Biochemist: The target is a transcriptional activator from Actinomycetes, possibly just one domain of it: MLDGTEAVKRASQFELPADTPRERVGHHWIDLARGQLYHGDRRQALVALQKARRIAPSQTRYHPMVHETIRVLVHHEHRRSDTLSGFARWIGLKL

The starting nanobody, numbered sequentially along its chain, is: EVQLVESGGGVVQPGGSLRLSCVASRINFRSAIMAWYRQTPGNQRDWLATILSSGSTVYADSVKGRFTVSRDNAKNTVYLQMNSLRPEDTALYYCRDLSNDYWGQGTLVTVSS

Predicted complex (target, then binder):
């Protein structure tokens, strides 16, 4: 079970010093996106995933939590943005 | 330029209460996730509480039940209400914009008899 409250706790506890490896920074944004989605912040969840994609694209593209987050966003959006649709196609999610 | 300014720190006796404020400027505050931390000398910064743009809150176990985080979007301000204060709550308290990783400069809280 994906606990959005625990994702917020993990993201909150992580500081981002300048020498943080890209994959750790990417995971921070993935955690934040999960927490945001769980708490109803759908637009900001997508923004966080875009940050993760920029910093750690391979990790982000294949991450199970990214796939779940995007699937939920696509399911709940009345009007899908080009950004969301493009992200879904990039990870291989059939729309 | 983004600025987070904490205030409301001071000296208070054990069992007392204090309300901290963090005023944010030049950020999209309505969309921001805001959080509070504290740091004692010689130690790492401890996370205390987070408030999402939705108003949902998450607390560290160490402060749950004693501290309450809240926000006022009209004033671009996040608050930390601290009750039942103990000497171990003495620390420098920081706010953070978790959405963009900005930090304030801190406000000092001293709990002593």
């Amino acid at each position: 079970m994906l606990d959005g409250t625990e994702a917020v706790k993990r993201a909150s506890q992580f500081e981002l010093p300048a020498d943080t490896p890209r994959e750790r920074v990417g995971h921070h944004w993935i955690d934040l996106a999960r927490g945001q989605l769980y708490h109803g912040d759908r637009r900001q969840a997508l923004v966080a995933l875009q940050k993760a994609r920029r910093i750690a694209p391979s990790q982000t593209r294949y991450h199970p939590m990214v796939h779940e987050t995007i699937r939920v966003l696509v399911h709940h959006e009345h009007r899908r943005s080009d950004t969301l649709s493009g992200f879904a196609r990039w990870i291989g999610l059939k729309l | 330029e983004v600025q987070l300014v904490e205030s409301g720190g001071g000296v208070v006796q054990p069992g007392g209460s204090l309300r901290l404020s963090c005023v944010a400027s030049r950020i999209n505050f309505r969309s921001a996730i805001m959080a509070w931390y504290r740091q004692t000398p010689g130690n790492q910064r401890d996370w205390l509480a987070t408030i999402l743009s939705s108003g949902s809150t998450v607390y560290a176990d160490s402060v749950k039940g004693r501290f309450t985080v809240s926000r006022d979007n009209a004033k671009n301000t996040v608050y930390l209400q601290m009750n039942s204060l103990r000497p171990e709550d003495t620390a420098l308290y920081y706010c953070r914009d978790l959405s963009n990783d900005y930090w304030g400069q801190g406000t000092l809280v001293t709990v002593s008899s």

Structural biologist: Every structure and binding outcome here is computed, and none is measured.

Biochemist: How's binding affected by A32S in the nanobody's CDR1?

Structural biologist: It isn't, really, in the prediction. Neither alanine nor serine holds a steady contact with the target, so we keep the starting design.

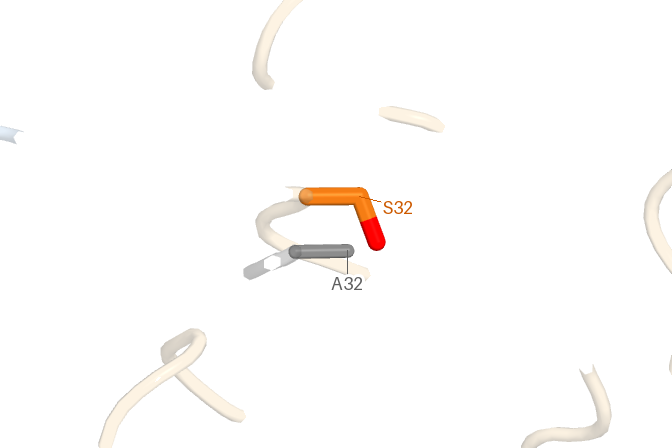
A32S has no target residue close enough to draw; close-ups show old side chains in gray, new ones in orange and target residues in blue. Each close-up shows one of several predicted models, with close polar atoms joined by dashes; the text counts only contacts that most of the models share.

Biochemist: Should I expect T50K in CDR2 to boost binding?

Structural biologist: No, expect a steep decline. T50 rests against the target's V8 and hydrogen-bonds to its S12. With lysine, no reliable binding arrangement emerges, perhaps because a long, charged side chain cannot fit there.

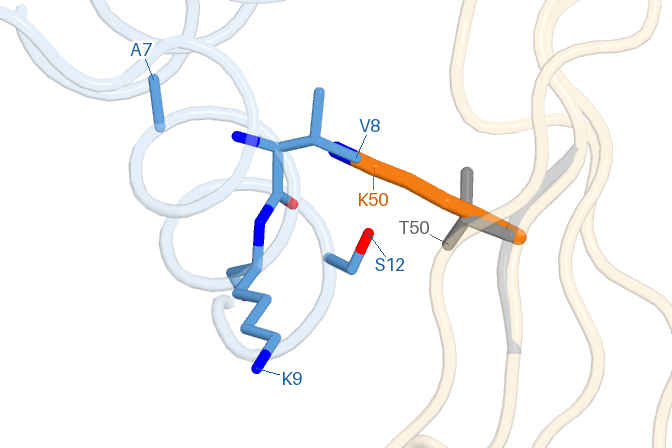
T50K, laid onto the earlier design's pose, with target A7, V8, K9 and S12.

Biochemist: Tell me if S53N in CDR2 with L98Y in CDR3 compromises binding.

Structural biologist: Yes, predicted binding is severely compromised. S53 hydrogen-bonds to target D41, and L98 lies against target S12 and L32. The variant cannot be placed with confidence, and this pairing alone doesn't reveal which mutation is responsible.

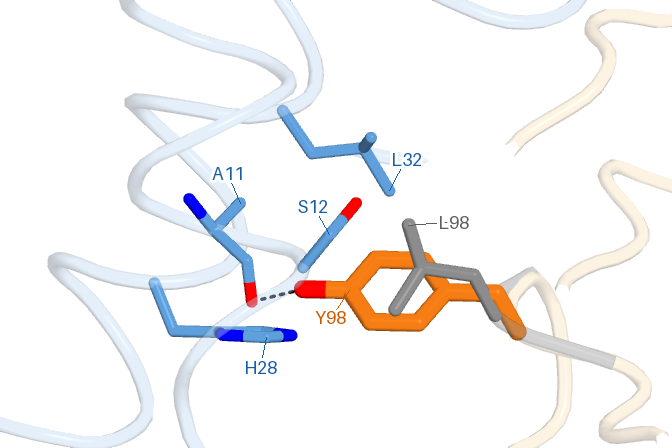
L98Y with target A11, S12, H28 and L32.

Biochemist: Does the CDR2 variant L52S bind less well than the running best?

Structural biologist: Yes, less well, as modelled. Leucine touches target V8 and H39, while serine keeps only H39. The binder's V58 also loses V8, and its R96 loses a hydrogen bond to the target's S12 backbone. This patch seems to want a larger, nonpolar side chain.

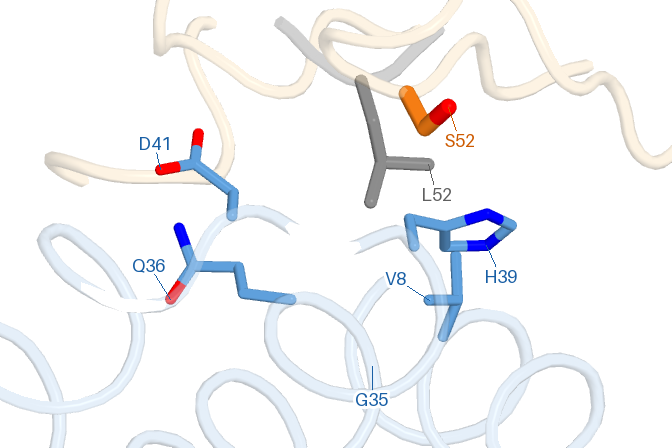
L52S with target V8, G35, Q36, H39 and D41.

Biochemist: Will S31M in CDR1 let the binder engage more strongly?

Structural biologist: No, it's predicted to engage about as strongly. Both residues lean on target Q44, and methionine's extra length finds no new partner.

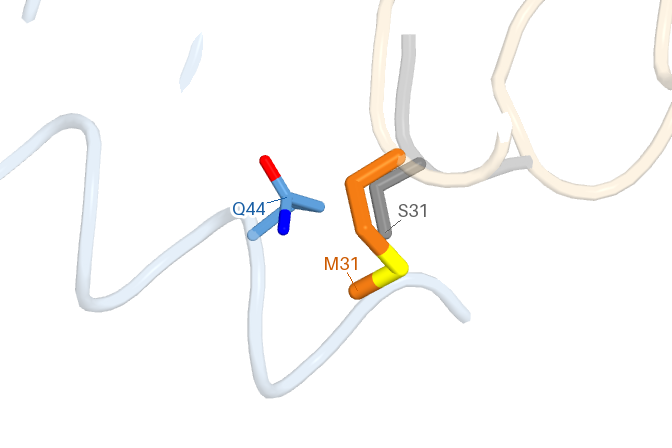
S31M with target Q44.

Biochemist: Report the expected outcome of S53A.

Structural biologist: Likely comparable to the running best. Alanine gives up the hydrogen bond to target D41 and only grazes it, so that bond appears dispensable.

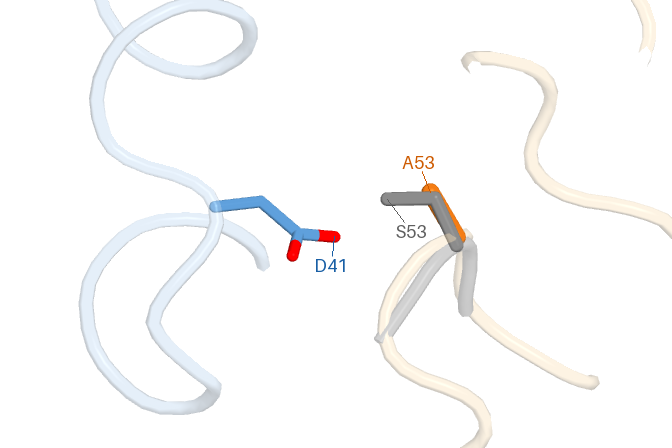
S53A with target D41.

Biochemist: How's binding affected by L98I?

Structural biologist: Hardly at all, by prediction. Isoleucine keeps leucine's nonpolar contact with target S12 and L32. Elsewhere, hydrogen bonds form to target Q36 and the L16 backbone, while those to H39 from binder S56 and to K51 from binder S99 disappear, as does the Q44 contact. The changes may roughly cancel.

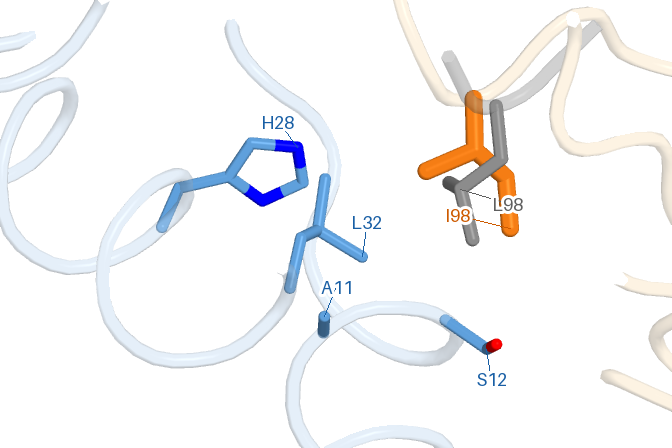
L98I with target A11, S12, H28 and L32.

Biochemist: Should I expect S54N in CDR2 to boost binding?

Structural biologist: Yes, a boost is likely. Asparagine preserves serine's hydrogen bond to the target's H39 backbone. Binder L52 gains contact with target Q36, though binder S56 loses its hydrogen bond to H39. The longer amide may let the loop settle better, but the contacts give no clear explanation. S54N joins the running best.

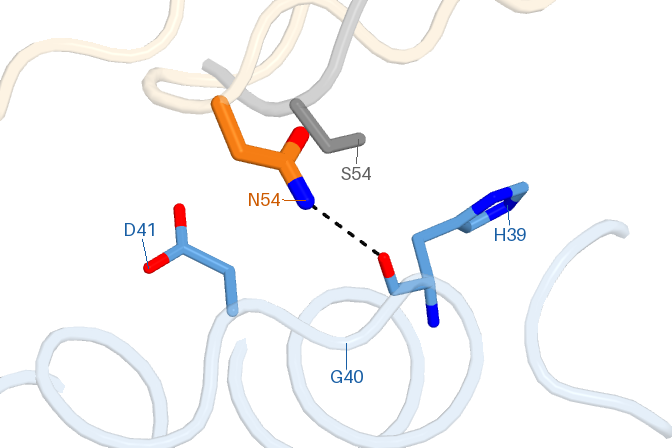
S54N with target H39, G40 and D41.

Biochemist: Tell me if S53T compromises binding.

Structural biologist: Yes, it's predicted to. Threonine still hydrogen-bonds to target D41, but the binder's S31 loses target Q44 and its L52 loses Q36. Since alanine is tolerated, I suspect threonine's branching near the backbone nudges the neighboring residues.

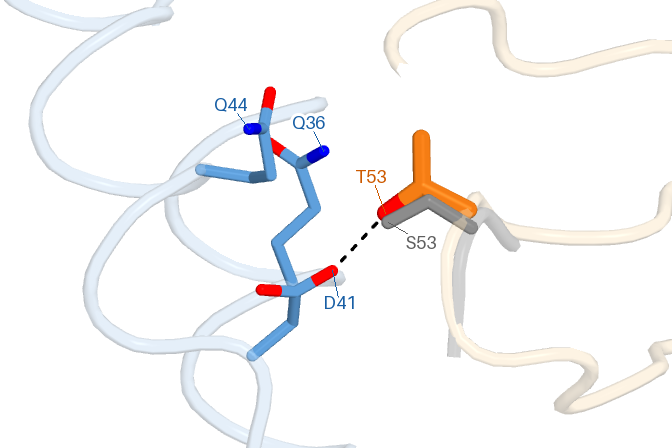
S53T with target Q36, D41 and Q44.

Biochemist: Does the variant with I33F in CDR1 and V58A in CDR2 bind less well?

Structural biologist: Yes, far less well in the model. I33 touches target L32 and Q36, and phenylalanine adds V8 and G35. But alanine keeps only K9 of valine's target partners T5, V8 and K9. Binder T50, L52 and S56 also lose packing, although R45 gains contacts with target E15. Either crowding by the ring or a gap left by alanine could be responsible.

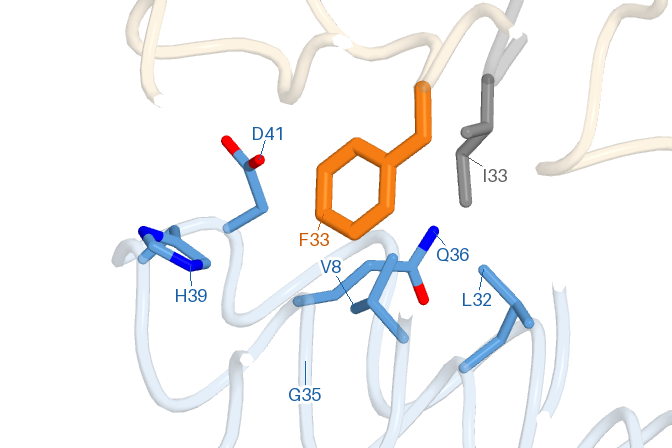
I33F with target V8, L32, G35, Q36, H39 and D41.

Biochemist: Will I33M with S56T in CDR2 let it engage more strongly?

Structural biologist: No, less strongly, the prediction says. Methionine keeps target L32 but trades Q36 for V8, while threonine rests on target H39 as serine does. The visible change is at 33, though neither mutation is isolated.

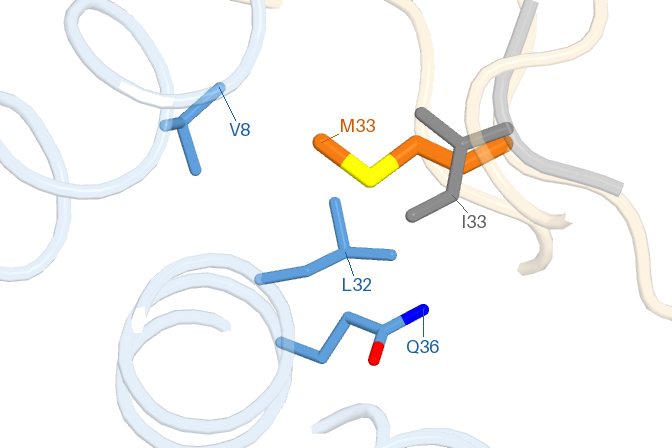
I33M with target V8, L32 and Q36.

Biochemist: Report the expected outcome of L98R.

Structural biologist: Likely badly impaired. In the running best, L98 nestles against target S12, H28 and L32, and its backbone hydrogen-bonds to H28. Arginine yields no dependable complex, plausibly because burying a charge in this partly nonpolar spot is costly.

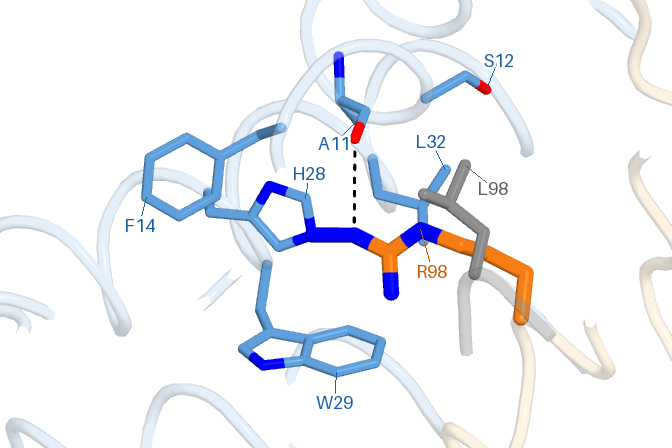
L98R with target A11, S12, F14, H28, W29 and L32.

Biochemist: How's binding affected by S31N with T50H?

Structural biologist: Very negatively, as computed. S31 touches target Q44, and T50 meets V8 and S12, but the variant has no trustworthy placement. I suspect T50H, since lysine there is also damaging and position 31 accepts methionine.

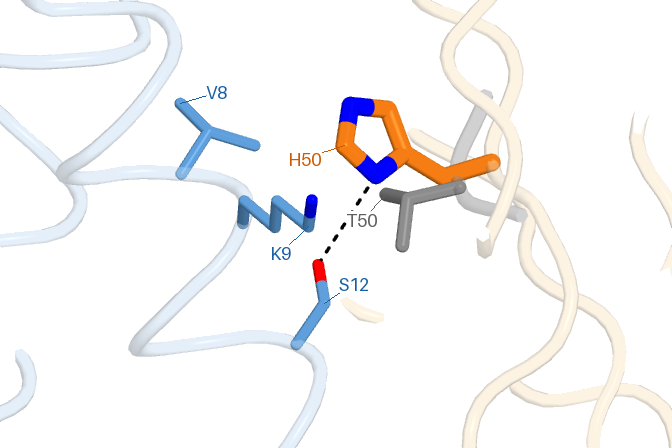
T50H with target V8, K9 and S12.

Biochemist: Should I expect S53N with D101H in CDR3 to boost binding?

Structural biologist: No, expect no real change. N53 keeps the hydrogen bond to target D41, and H101 adds target A18 to aspartate's L16 contact. Binder R96 and S99 gain some packing while S31 and L52 lose some. With S53N tolerated here, L98Y becomes the likelier cause of the earlier pair's decline.

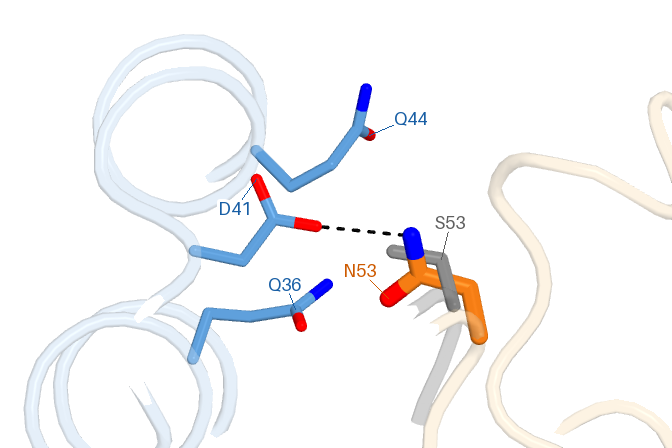
S53N with target Q36, D41 and Q44.

Biochemist: Tell me if S99N with D101N, both in CDR3, compromises binding.

Structural biologist: It doesn't; it's predicted to strengthen it. S99's backbone hydrogen bond to target K51 goes, and N99 just brushes W29 and K51. N101 keeps the L16 contact and adds hydrogen bonds to the target's E15 and L16 backbone. Binder R96 gains packing with E15, while S31 loses Q44 and L52 loses V8.

Unlike aspartate, asparagine's side chain can donate hydrogen bonds, and it removes a negative charge near E15. That may explain the gain, but the mutations share the credit, and both enter the running best.

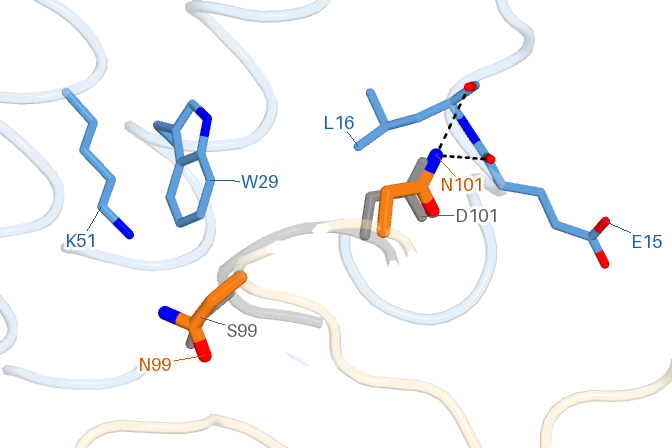
D101N and S99N with target E15, L16, W29 and K51.

Biochemist: Does the I33L and S53L variant bind less well?

Structural biologist: Yes, much less well, by prediction. I33's contacts with target L32 and Q36 vanish, as does S53's hydrogen bond to D41, and neither leucine finds a steady partner. Even binder N101 loses its bond to the L16 backbone, suggesting a broad shift that I can't assign to either mutation.

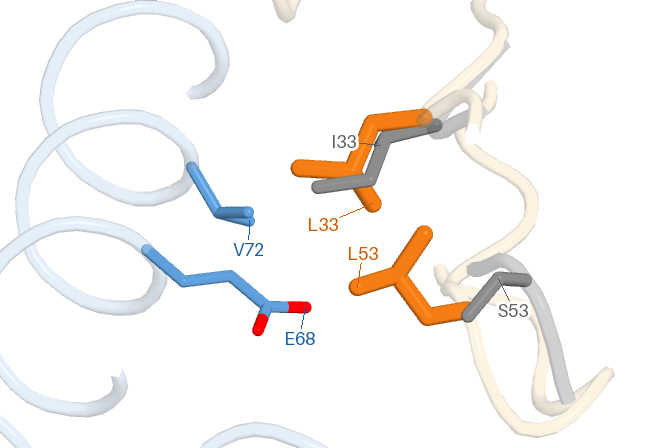
I33L and S53L, with the old binder laid onto the new pose, and target E68 and V72.

Biochemist: Will L98F let it engage more strongly?

Structural biologist: Yes, more strongly in the model. Leucine in the current running best touches only target S12, whereas phenylalanine reaches S12, H28 and L32, though binder R96 loses its bond to the S12 backbone. The ring probably fills the space without the polar group that tyrosine or arginine brings. L98F is carried forward.

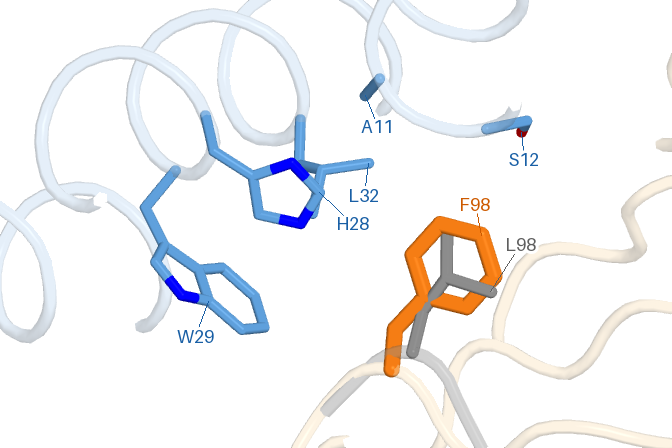
L98F with target A11, S12, H28, W29 and L32.

Biochemist: Which design is best overall?

Structural biologist: The one with S54N, L98F, S99N and D101N. It has a confidently modelled interface and is predicted to bind far better than the start: EVQLVESGGGVVQPGGSLRLSCVASRINFRSAIMAWYRQTPGNQRDWLATILSNGSTVYADSVKGRFTVSRDNAKNTVYLQMNSLRPEDTALYYCRDFNNNYWGQGTLVTVSS

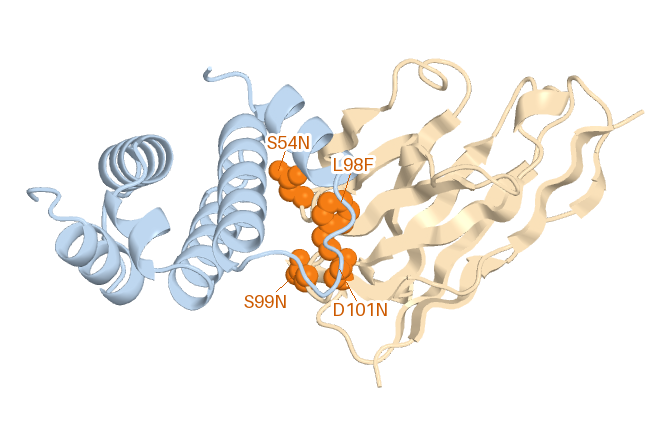
The final complex, with the target pale blue, the binder pale orange and side chains that differ from the start as orange spheres.

Biochemist: What does this target want from a binder?

Structural biologist: The predictions favor nonpolar cover for its helices: the binder's F98 against target S12, H28 and L32, I33 against L32, L52 against Q36 and H39, and V58 against T5, V8 and K9. Binder position 50 suits a compact threonine that hydrogen-bonds to S12. At the target's loops, they favor neutral amides that bond to backbone: binder N54 at H39, and N101, introduced alongside N99, at E15 and L16.

The framework contributes too, though it is never varied. Binder W47 lies on target K9, S12 and Q13, Y37 bonds to the S12 backbone, W103 touches E15, and R45 and D61 form salt bridges with E15 and K9, respectively.

Binder positions 31 and 32 look tolerant. The predictions argue against large side chains at 50, arginine and probably tyrosine at 98, serine at 52 and threonine at 53. Replacing I33 also looks risky, although that evidence comes only from paired mutations.